# A helical minibinder against an Rrf2 family regulator

A protein surface that mixes hydrocarbon with charge poses two chemical problems at once. Its nonpolar side chains need close-fitting partners that displace water, while its charged groups must either stay solvated or find suitable polar partners. The target here, an Rrf2 family transcriptional regulator from Bacteria candidate phyla, presents such a surface, mostly on helices.

Target sequence: MFLTRRSDYGLQAVFALARSSGFVSAKQIAQERNLPAAFVKKLLQKLCRAGLVKASVGKQGGYRLARAPEKISIRELLQALEGDLAPVSCLARDHRCDLADGCTTQHIWAQIDHKIQEALESISLKDIL

Starting binder, 75 residues: TREEEKMSDFDAALTKVSRKLKKFKKELDALIEKVEDSEDPEGVDKKKKFVDIYKKQFDKLRNLLRRVKRKRDEA

In silico complex, binder last:
Amino acid sequence: MFLTRRSDYGLQAVFALARSSGFVSAKQIAQERNLPAAFVKKLLQKLCRAGLVKASVGKQGGYRLARAPEKISIRELLQALEGDLAPVSCLARDHRCDLADGCTTQHIWAQIDHKIQEALESISLKDIL
Amino acid sequence: TREEEKMSDFDAALTKVSRKLKKFKKELDALIEKVEDSEDPEGVDKKKKFVDIYKKQFDKLRNLLRRVKRKRDEA
């Protein structure tokens, strides 16, 4: 699992959406949170593709949450923003290939990855609002 | 009393997330201990590297959630 600025800025953007009753533009979110506007827009588009955010076009367009905060887990948000959350899952080979070598601890590393996913799933956006 | 009620709501939310993170930390440490105790023919350096990766990622997750919480409190 590799958490980056995409997660930090993406969660700040989602937090801004959760506090609004309507659509909020990427530019407005970027100004309120002091974030790079183009980067915020890119992150919101990732969230739209994952079904977590809805977009509306036009002059009064912008973004809003697609679901209530209690229906959105932190796992969903981070996966949409970062992609693969399990750097040692062996689904997309590690360049060092440590888990792909079939070591005796691969089962335990898989349990660690699964536990991380469970923990992230147990925390909703509402829990951090 | 409205301000007291508002602070109580914040404390409850923070306690819930903190409790979940604490439980997650305990379970992660138990699994890491199993890795450290295992007889892995690939040796100590490989196990130590992976243990460090997961400990660092847990710290990043904790700090991320604390940062989001701090930003919420500022609003």
């Amino acid at each position: 699992m590799f958490l980056t600025r995409r997660s930090d800025y993406g969660l700040q953007a989602v937090f801004a959406l959760a506090r609004s009753s309507g659509f909020v533009s990427a530019k407005q979110i970027a100004q309120e949170r002091n974030l790079p506007a183009a980067f915020v827009k890119k992150l919101l588009q990732k969230l739209c593709r994952a079904g977590l955010v809805k977009a509306s076009v036009g002059k009064q367009g912008g973004y809003r949450l697609a679901r209530a905060p209690e229906k959105i887990s932190i796992r969903e948000l981070l996966q949409a923003l970062e992609g693969d959350l399990a750097p040692v899952s062996c689904l997309a080979r590690d360049h060092r290939c440590d888990l792909a070598d079939g070591c005796t601890t691969q089962h335990i590393w898989a349990q660690i990855d699964h536990k991380i996913q469970e923990a992230l799933e147990s925390i909703s956006l509402k829990d951090i609002l | 009393t409205r301000e007291e009620e508002k602070m109580s709501d914040f404390d409850a939310a923070l306690t819930k997330v903190s409790r979940k993170l604490k439980k997650f930390k305990k379970e992660l440490d138990a699994l890491i201990e199993k890795v450290e105790d295992s007889e892995d023919p690939e040796g100590v350096d490989k196990k130590k590297k992976f243990v460090d990766i997961y400990k660092k990622q847990f710290d990043k997750l904790r700090n991320l959630l604390r940062r989001v919480k701090r930003k919420r409190d500022e609003a």

The binder meets the site with two helices joined by a loop. The first runs along the target from Asp127 to Ile108, and the second returns from around Trp109, past Leu3, to Arg19. All structures and changes in binding described here are computed by a model, and none is measured. Each candidate carries substitutions in the binder and is compared with the incumbent, the best design up to that point.

## Along the binder's second helix

The first candidate, K46R, is predicted to bind about as tightly as the starting design. Near the beginning of the second helix, neither lysine nor arginine holds a steady contact with the target, and the exchange preserves the positive charge. The starting design remains the incumbent.

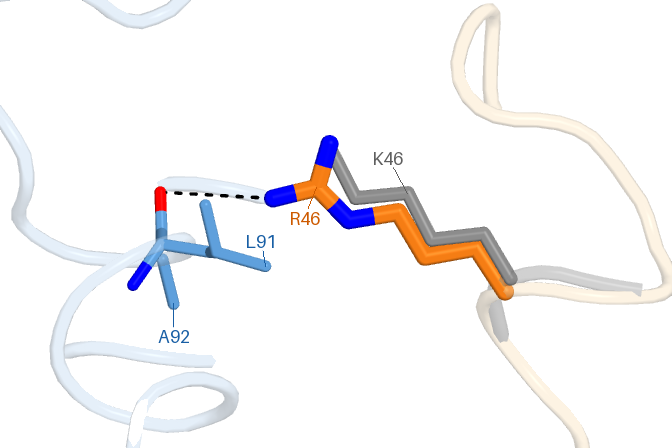
K46R near target Leu91 and Ala92, with the old binder laid onto the new pose; in the close-ups the old side chain is gray, the new one orange and the target's residues blue. These views use one predicted model apiece and draw its polar contacts as dashes; a bond that most other predictions lack is treated as absent in the text.

K47M, one position along, is predicted to bind far more tightly. The lysine only grazes target Trp109, whereas methionine lies against Thr105, Ile108, Trp109 and Ile112. The pose shifts: binder Phe50 and Val51 gain contact with target Ile112, while binder Val35 and Tyr54 leave Trp109. A flexible, uncharged side chain probably suits this largely nonpolar patch because it can settle in without the cost of stripping water from an ammonium group. This candidate becomes the incumbent.

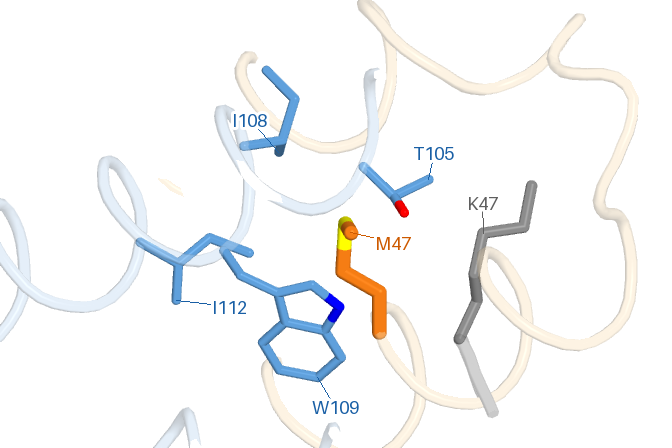
K47M with target Thr105, Ile108, Trp109 and Ile112, the old binder laid onto the new pose.

With V68W, the binder is predicted to bind more weakly. Valine, late in the second helix, rests on target Gln12 and Phe15, and tryptophan keeps both while reaching Leu11. However, binder Leu64 loses target Asp8, and binder Phe50 loses Ile112. The bulky indole may disturb the seating of the helix, so Val68 stays.

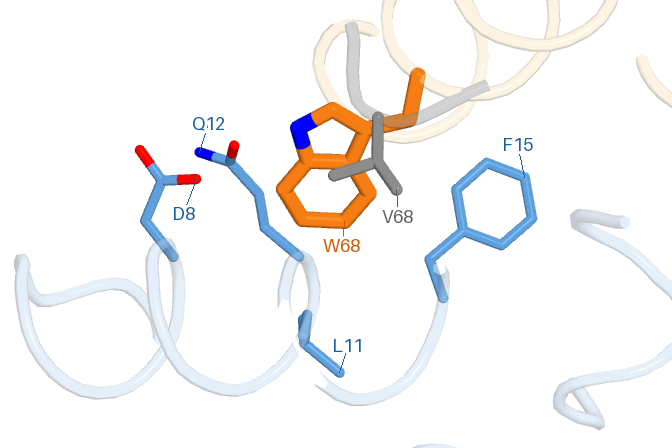
V68W beside target Asp8, Leu11, Gln12 and Phe15.

The candidate carrying L61M is also predicted to bind more weakly. Leucine, in the middle of the helix, touches target Leu3 and Ile74, and methionine trades these for Leu120. Both side chains are nonpolar and similar in size, which suggests that the branched shape of leucine fits better here. The incumbent is unchanged.

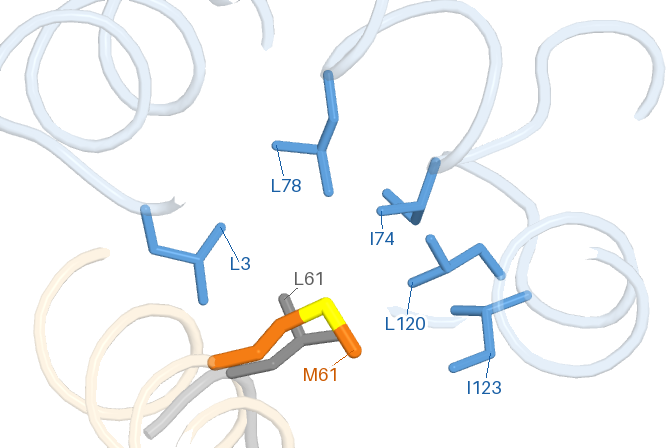
L61M among target Leu3, Ile74, Leu78, Leu120 and Ile123.

## The polar margins and the nonpolar centre

K20Q and D40M together give a candidate predicted to bind far more weakly. In the incumbent, Lys20 on the first helix donates a hydrogen bond to the backbone of target Ser122, and Asp40 in the loop hydrogen-bonds to target His95. The variant cannot be placed on the target with confidence, so its contacts are unknown. Either substitution could be responsible, and neither is kept.

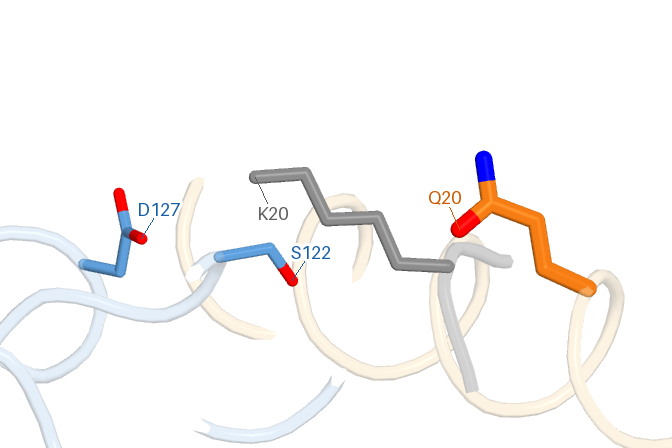
K20Q near target Ser122 and Asp127, with the variant laid onto the earlier design's pose.

For L31F, the prediction is that the binder binds more weakly. Leucine on the first helix contacts target Gln111 and Ile112, and phenylalanine extends this to Ile108 and Lys115. Although some contacts form elsewhere, binder Glu27 loses its salt bridge to Lys115. The ring may crowd its neighbours, costing more than its wider reach returns. Leu31 is retained.

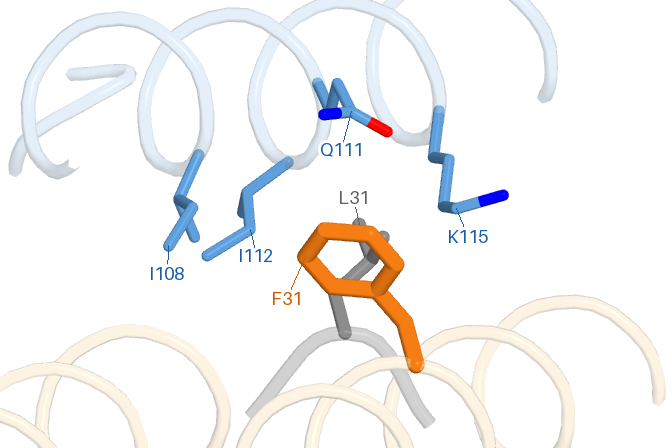
L31F against target Ile108, Gln111, Ile112 and Lys115.

K69Q leaves predicted binding essentially unchanged. Lysine, late in the second helix, hydrogen-bonds to the backbone of target Leu129, and glutamine bonds to that of Ile128 instead. Either donor seems adequate at the end of the target chain, and the incumbent stands.

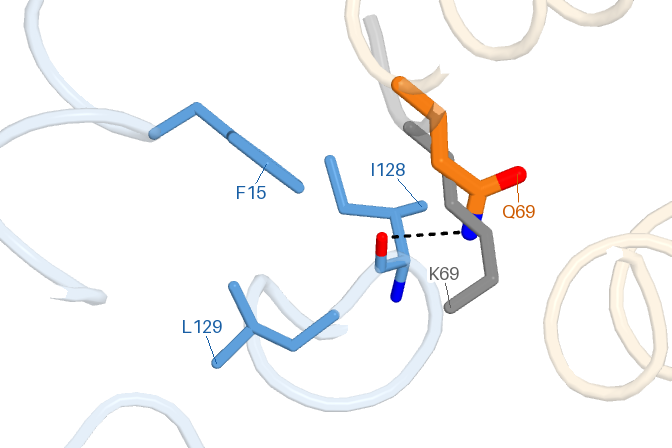
K69Q near target Phe15, Ile128 and Leu129.

The next candidate, L61K, is predicted to bind far more weakly. The leucine contacts with target Leu3 and Ile74 give way to a complex with no reliable arrangement. A likely cause is that lysine brings a charge into a hydrocarbon pocket with nothing to compensate for lost water. The substitution is discarded.

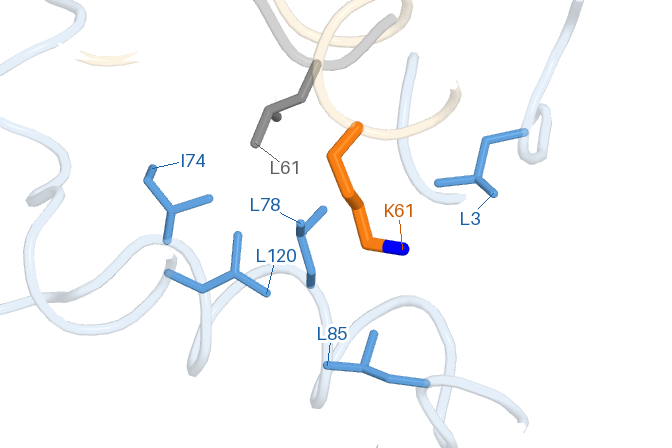
L61K with target Leu3, Ile74, Leu78, Leu85 and Leu120.

Combining F24L with F50Y yields a design predicted to bind more tightly. On the first helix, Phe24 touches target Lys115, Glu118, Ala119 and Ser122; leucine keeps Lys115 and Ala119 and exchanges the polar pair for Ile116. On the second, Tyr50 preserves the contacts of phenylalanine with target Val88, Leu91, Trp109 and Ile112, and adds a hydrogen bond to the backbone of Ala86. Binder Lys16 also gains a salt bridge to target Asp127, while Glu27 loses its own to Lys115. This comparison cannot divide the credit between the substitutions, and both pass into the new incumbent.

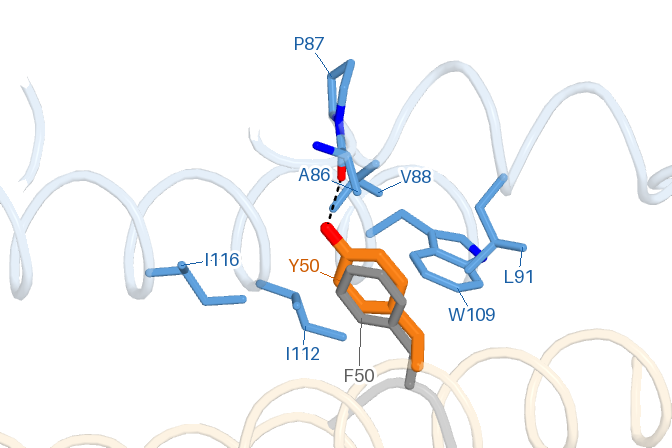
F50Y with target Ala86, Val88, Leu91, Trp109 and Ile112 among the residues drawn.

## The two ends of the interface

E42L makes no appreciable difference to predicted binding. Glutamate at the start of the second helix touches target His95, whereas leucine finds no lasting partner. The His95 contact appears dispensable, and a nonpolar side chain offers little without a surface to cover. Glu42 stays.

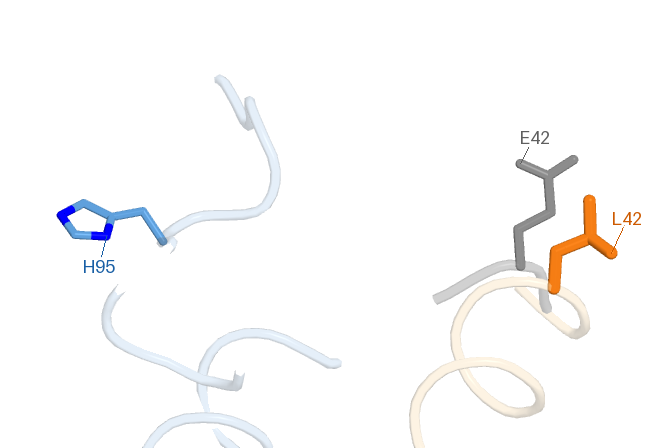
E42L near target His95.

At the other end of that helix, R72E is predicted to make the binder bind more tightly. Arg72 lies against target Arg19, putting like charges close together. Glutamate forms salt bridges with both Arg19 and Arg33 of the target, lies against Phe15, and hydrogen-bonds to Arg19 through its own backbone. Nearby, binder Lys69 and Lys71 gain contact with target Leu129 and Gln12, respectively. Turning repulsion into attraction is the natural explanation, and this candidate takes over as incumbent.

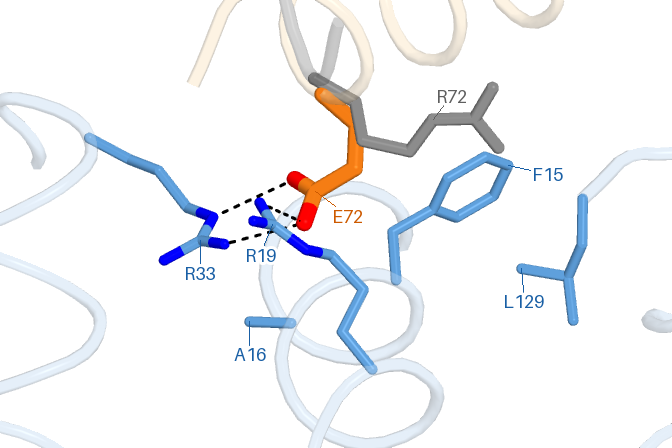
R72E with target Phe15, Ala16, Arg19, Arg33 and Leu129.

Predicted binding holds level with I53Q. Neither isoleucine nor glutamine at this position on the second helix engages the target consistently, so the change in polarity has little to act on. It is not adopted.

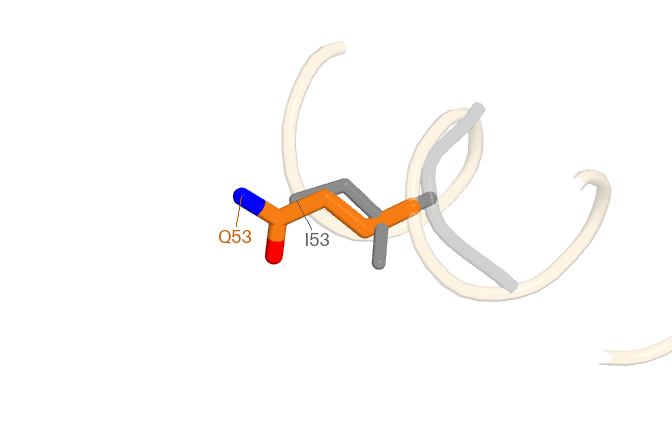
I53Q, with no target residue close enough to be drawn.

A candidate with L31H and D40H is predicted to bind far more weakly. Like phenylalanine before it, His31 spreads from target Gln111 and Ile112 onto Ile108 and Lys115, and this time binder Leu28 loses Ile112. In the loop, Asp40 only brushes target Thr105, while histidine rests on it and hydrogen-bonds to Thr104. A polar ring among isoleucines may be costly, but the loop substitution could contribute too. Both are dropped.

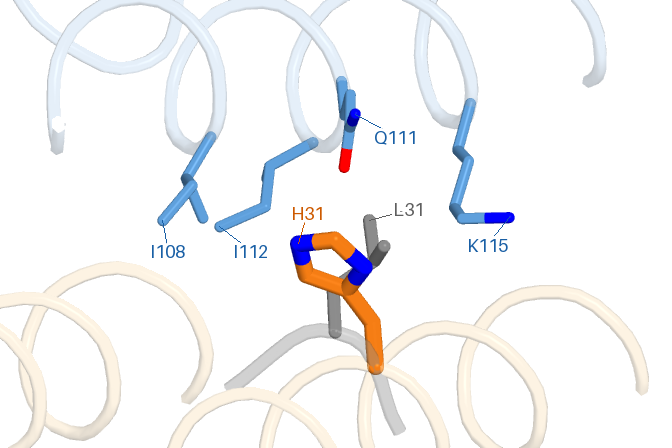
L31H against target Ile108, Gln111, Ile112 and Lys115.

## The target-facing sides of the helices

L65F paired with K71H is predicted to bind more weakly. On the second helix, Leu65 touches target Ile128, and phenylalanine adds Leu11 and Ile74. Lys71 hydrogen-bonds to target Gln12 and to the backbone of Arg33, whereas the shorter histidine scarcely reaches Arg33. The lost hydrogen bonds could explain the result, as could crowding by the phenyl ring. The incumbent keeps its leucine and lysine.

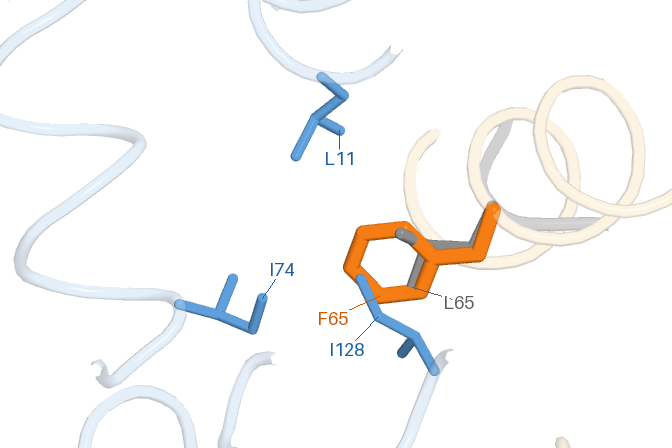
L65F with target Leu11, Ile74 and Ile128.

L65K, on its own, is predicted to bind far more weakly. Lysine keeps the contact with target Ile128 and even adds a hydrogen bond to the backbone of Leu129. Meanwhile binder Leu14 loses Ile128, and binder Lys20 loses its hydrogen bond to target Ser122. The new bond probably cannot repay the cost of placing a charge in nonpolar surroundings, and the candidate is set aside.

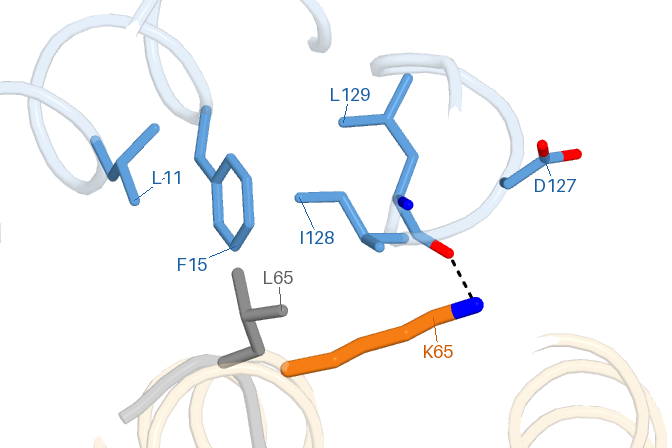
L65K with target Leu11, Phe15, Asp127, Ile128 and Leu129.

With L24M and L65V, the design is predicted to bind more weakly. Met24 retains target Ala119 but gives up the contacts of leucine with Lys115 and Ile116. Val65 still touches target Ile128, although binder Leu14 no longer does. Looser packing at either position is plausible, and neither substitution is carried forward.

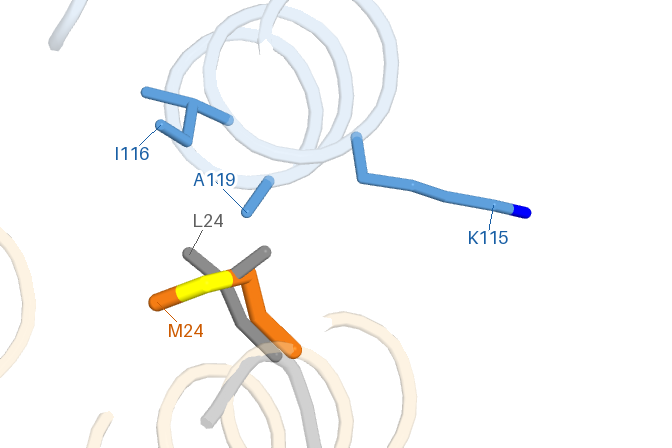
L24M near target Lys115, Ile116 and Ala119.

The reversion Y50F is predicted to bind much as the incumbent does. In this incumbent, tyrosine contacts target Val88 and Trp109 without the earlier hydrogen bond to Ala86; phenylalanine contacts Trp109, Ile112 and Ile116. The hydroxyl thus seems unimportant, which points to F24L as the likelier source of the earlier paired gain, though the background now includes Glu72. Tyr50 remains.

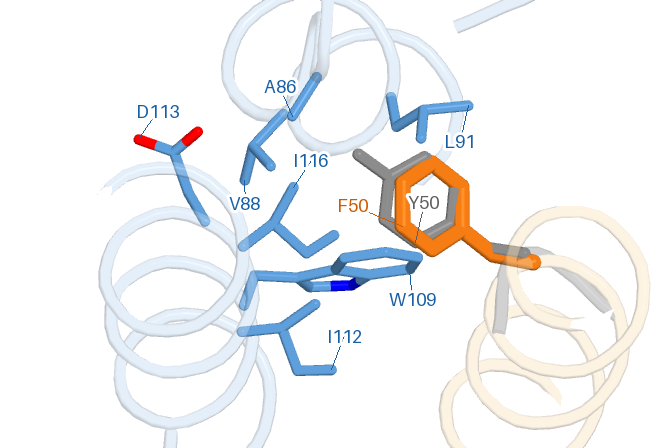
Y50F with target Val88, Trp109, Ile112 and Ile116 among the residues drawn.

L64I brings no clear change in predicted binding. Leucine on the second helix lies against target Ser7, Asp8 and Leu11, and isoleucine against Leu3 and Asp8. This partly polar surface appears to accept either branching pattern. The incumbent keeps Leu64.

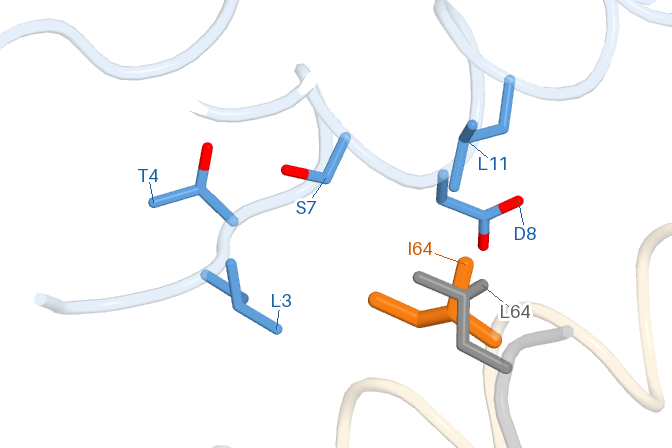
L64I with target Leu3, Thr4, Ser7, Asp8 and Leu11.

The candidate bearing L61A is predicted to bind far more weakly. Leucine now sits against target Leu3 and Leu78, while alanine makes only slight contact with Leu3. Further along, binder Val68 and Lys71 lose their packing against target Leu11 and Gln12. A methyl group presumably leaves the pocket underfilled. Taken with the methionine and lysine variants, this suggests that size, shape and lack of charge all matter at position 61, and leucine stays.

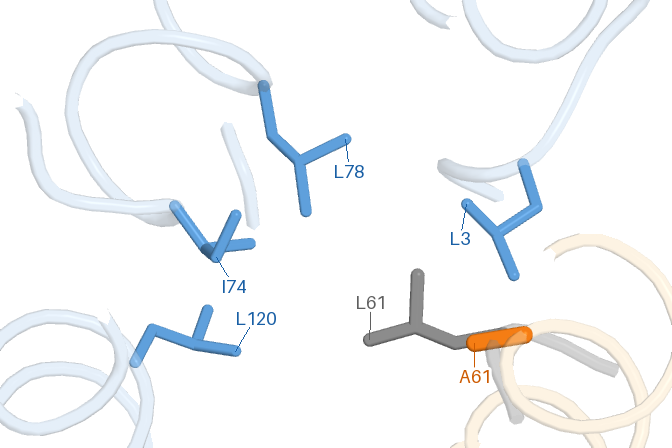
L61A among target Leu3, Ile74, Leu78 and Leu120.

## The interface as a whole

The best design is the incumbent established by R72E, which also carries K47M, F24L and F50Y. It is predicted to bind far more tightly than the starting design, and its interface is modelled with confidence.

Final sequence: TREEEKMSDFDAALTKVSRKLKKLKKELDALIEKVEDSEDPEGVDKMKKYVDIYKKQFDKLRNLLRRVKRKEDEA

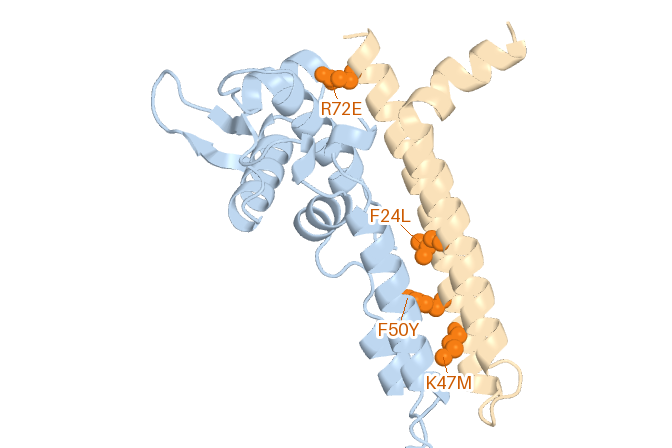
The final complex, with the target pale blue, the binder pale orange and the side chains that differ from the start as orange spheres.

The predictions favor a nonpolar core of well-fitted, moderately sized side chains. Binder Met47 covers the target's patch around Ile108, Trp109 and Ile112, with either tyrosine or phenylalanine beside it at position 50. Leucine is favored at position 61, facing target Leu3 and Leu78, and at position 31, facing Ile112. It is also the best-supported choice at position 24, against target Ile116 and Ala119, and at position 65, against Ile128, although that evidence comes partly from paired substitutions. Position 68 does better with compact valine than with tryptophan.

At the margin, the predictions favor an acidic side chain at binder position 72, opposite target Arg19 and Arg33. Binder Lys20, Asp40 and Lys71 are prudent to keep, though none is tested alone, while positions 42, 46, 53, 64 and 69 tolerate the substitutions tried. The features to avoid are lysine at positions 47, 61 and 65, a small side chain at 61, bulky rings at 31 and 68, and a positive charge at 72. In these models a side chain that reaches more of the target often fares worse than one whose shape and charge suit its immediate neighbours.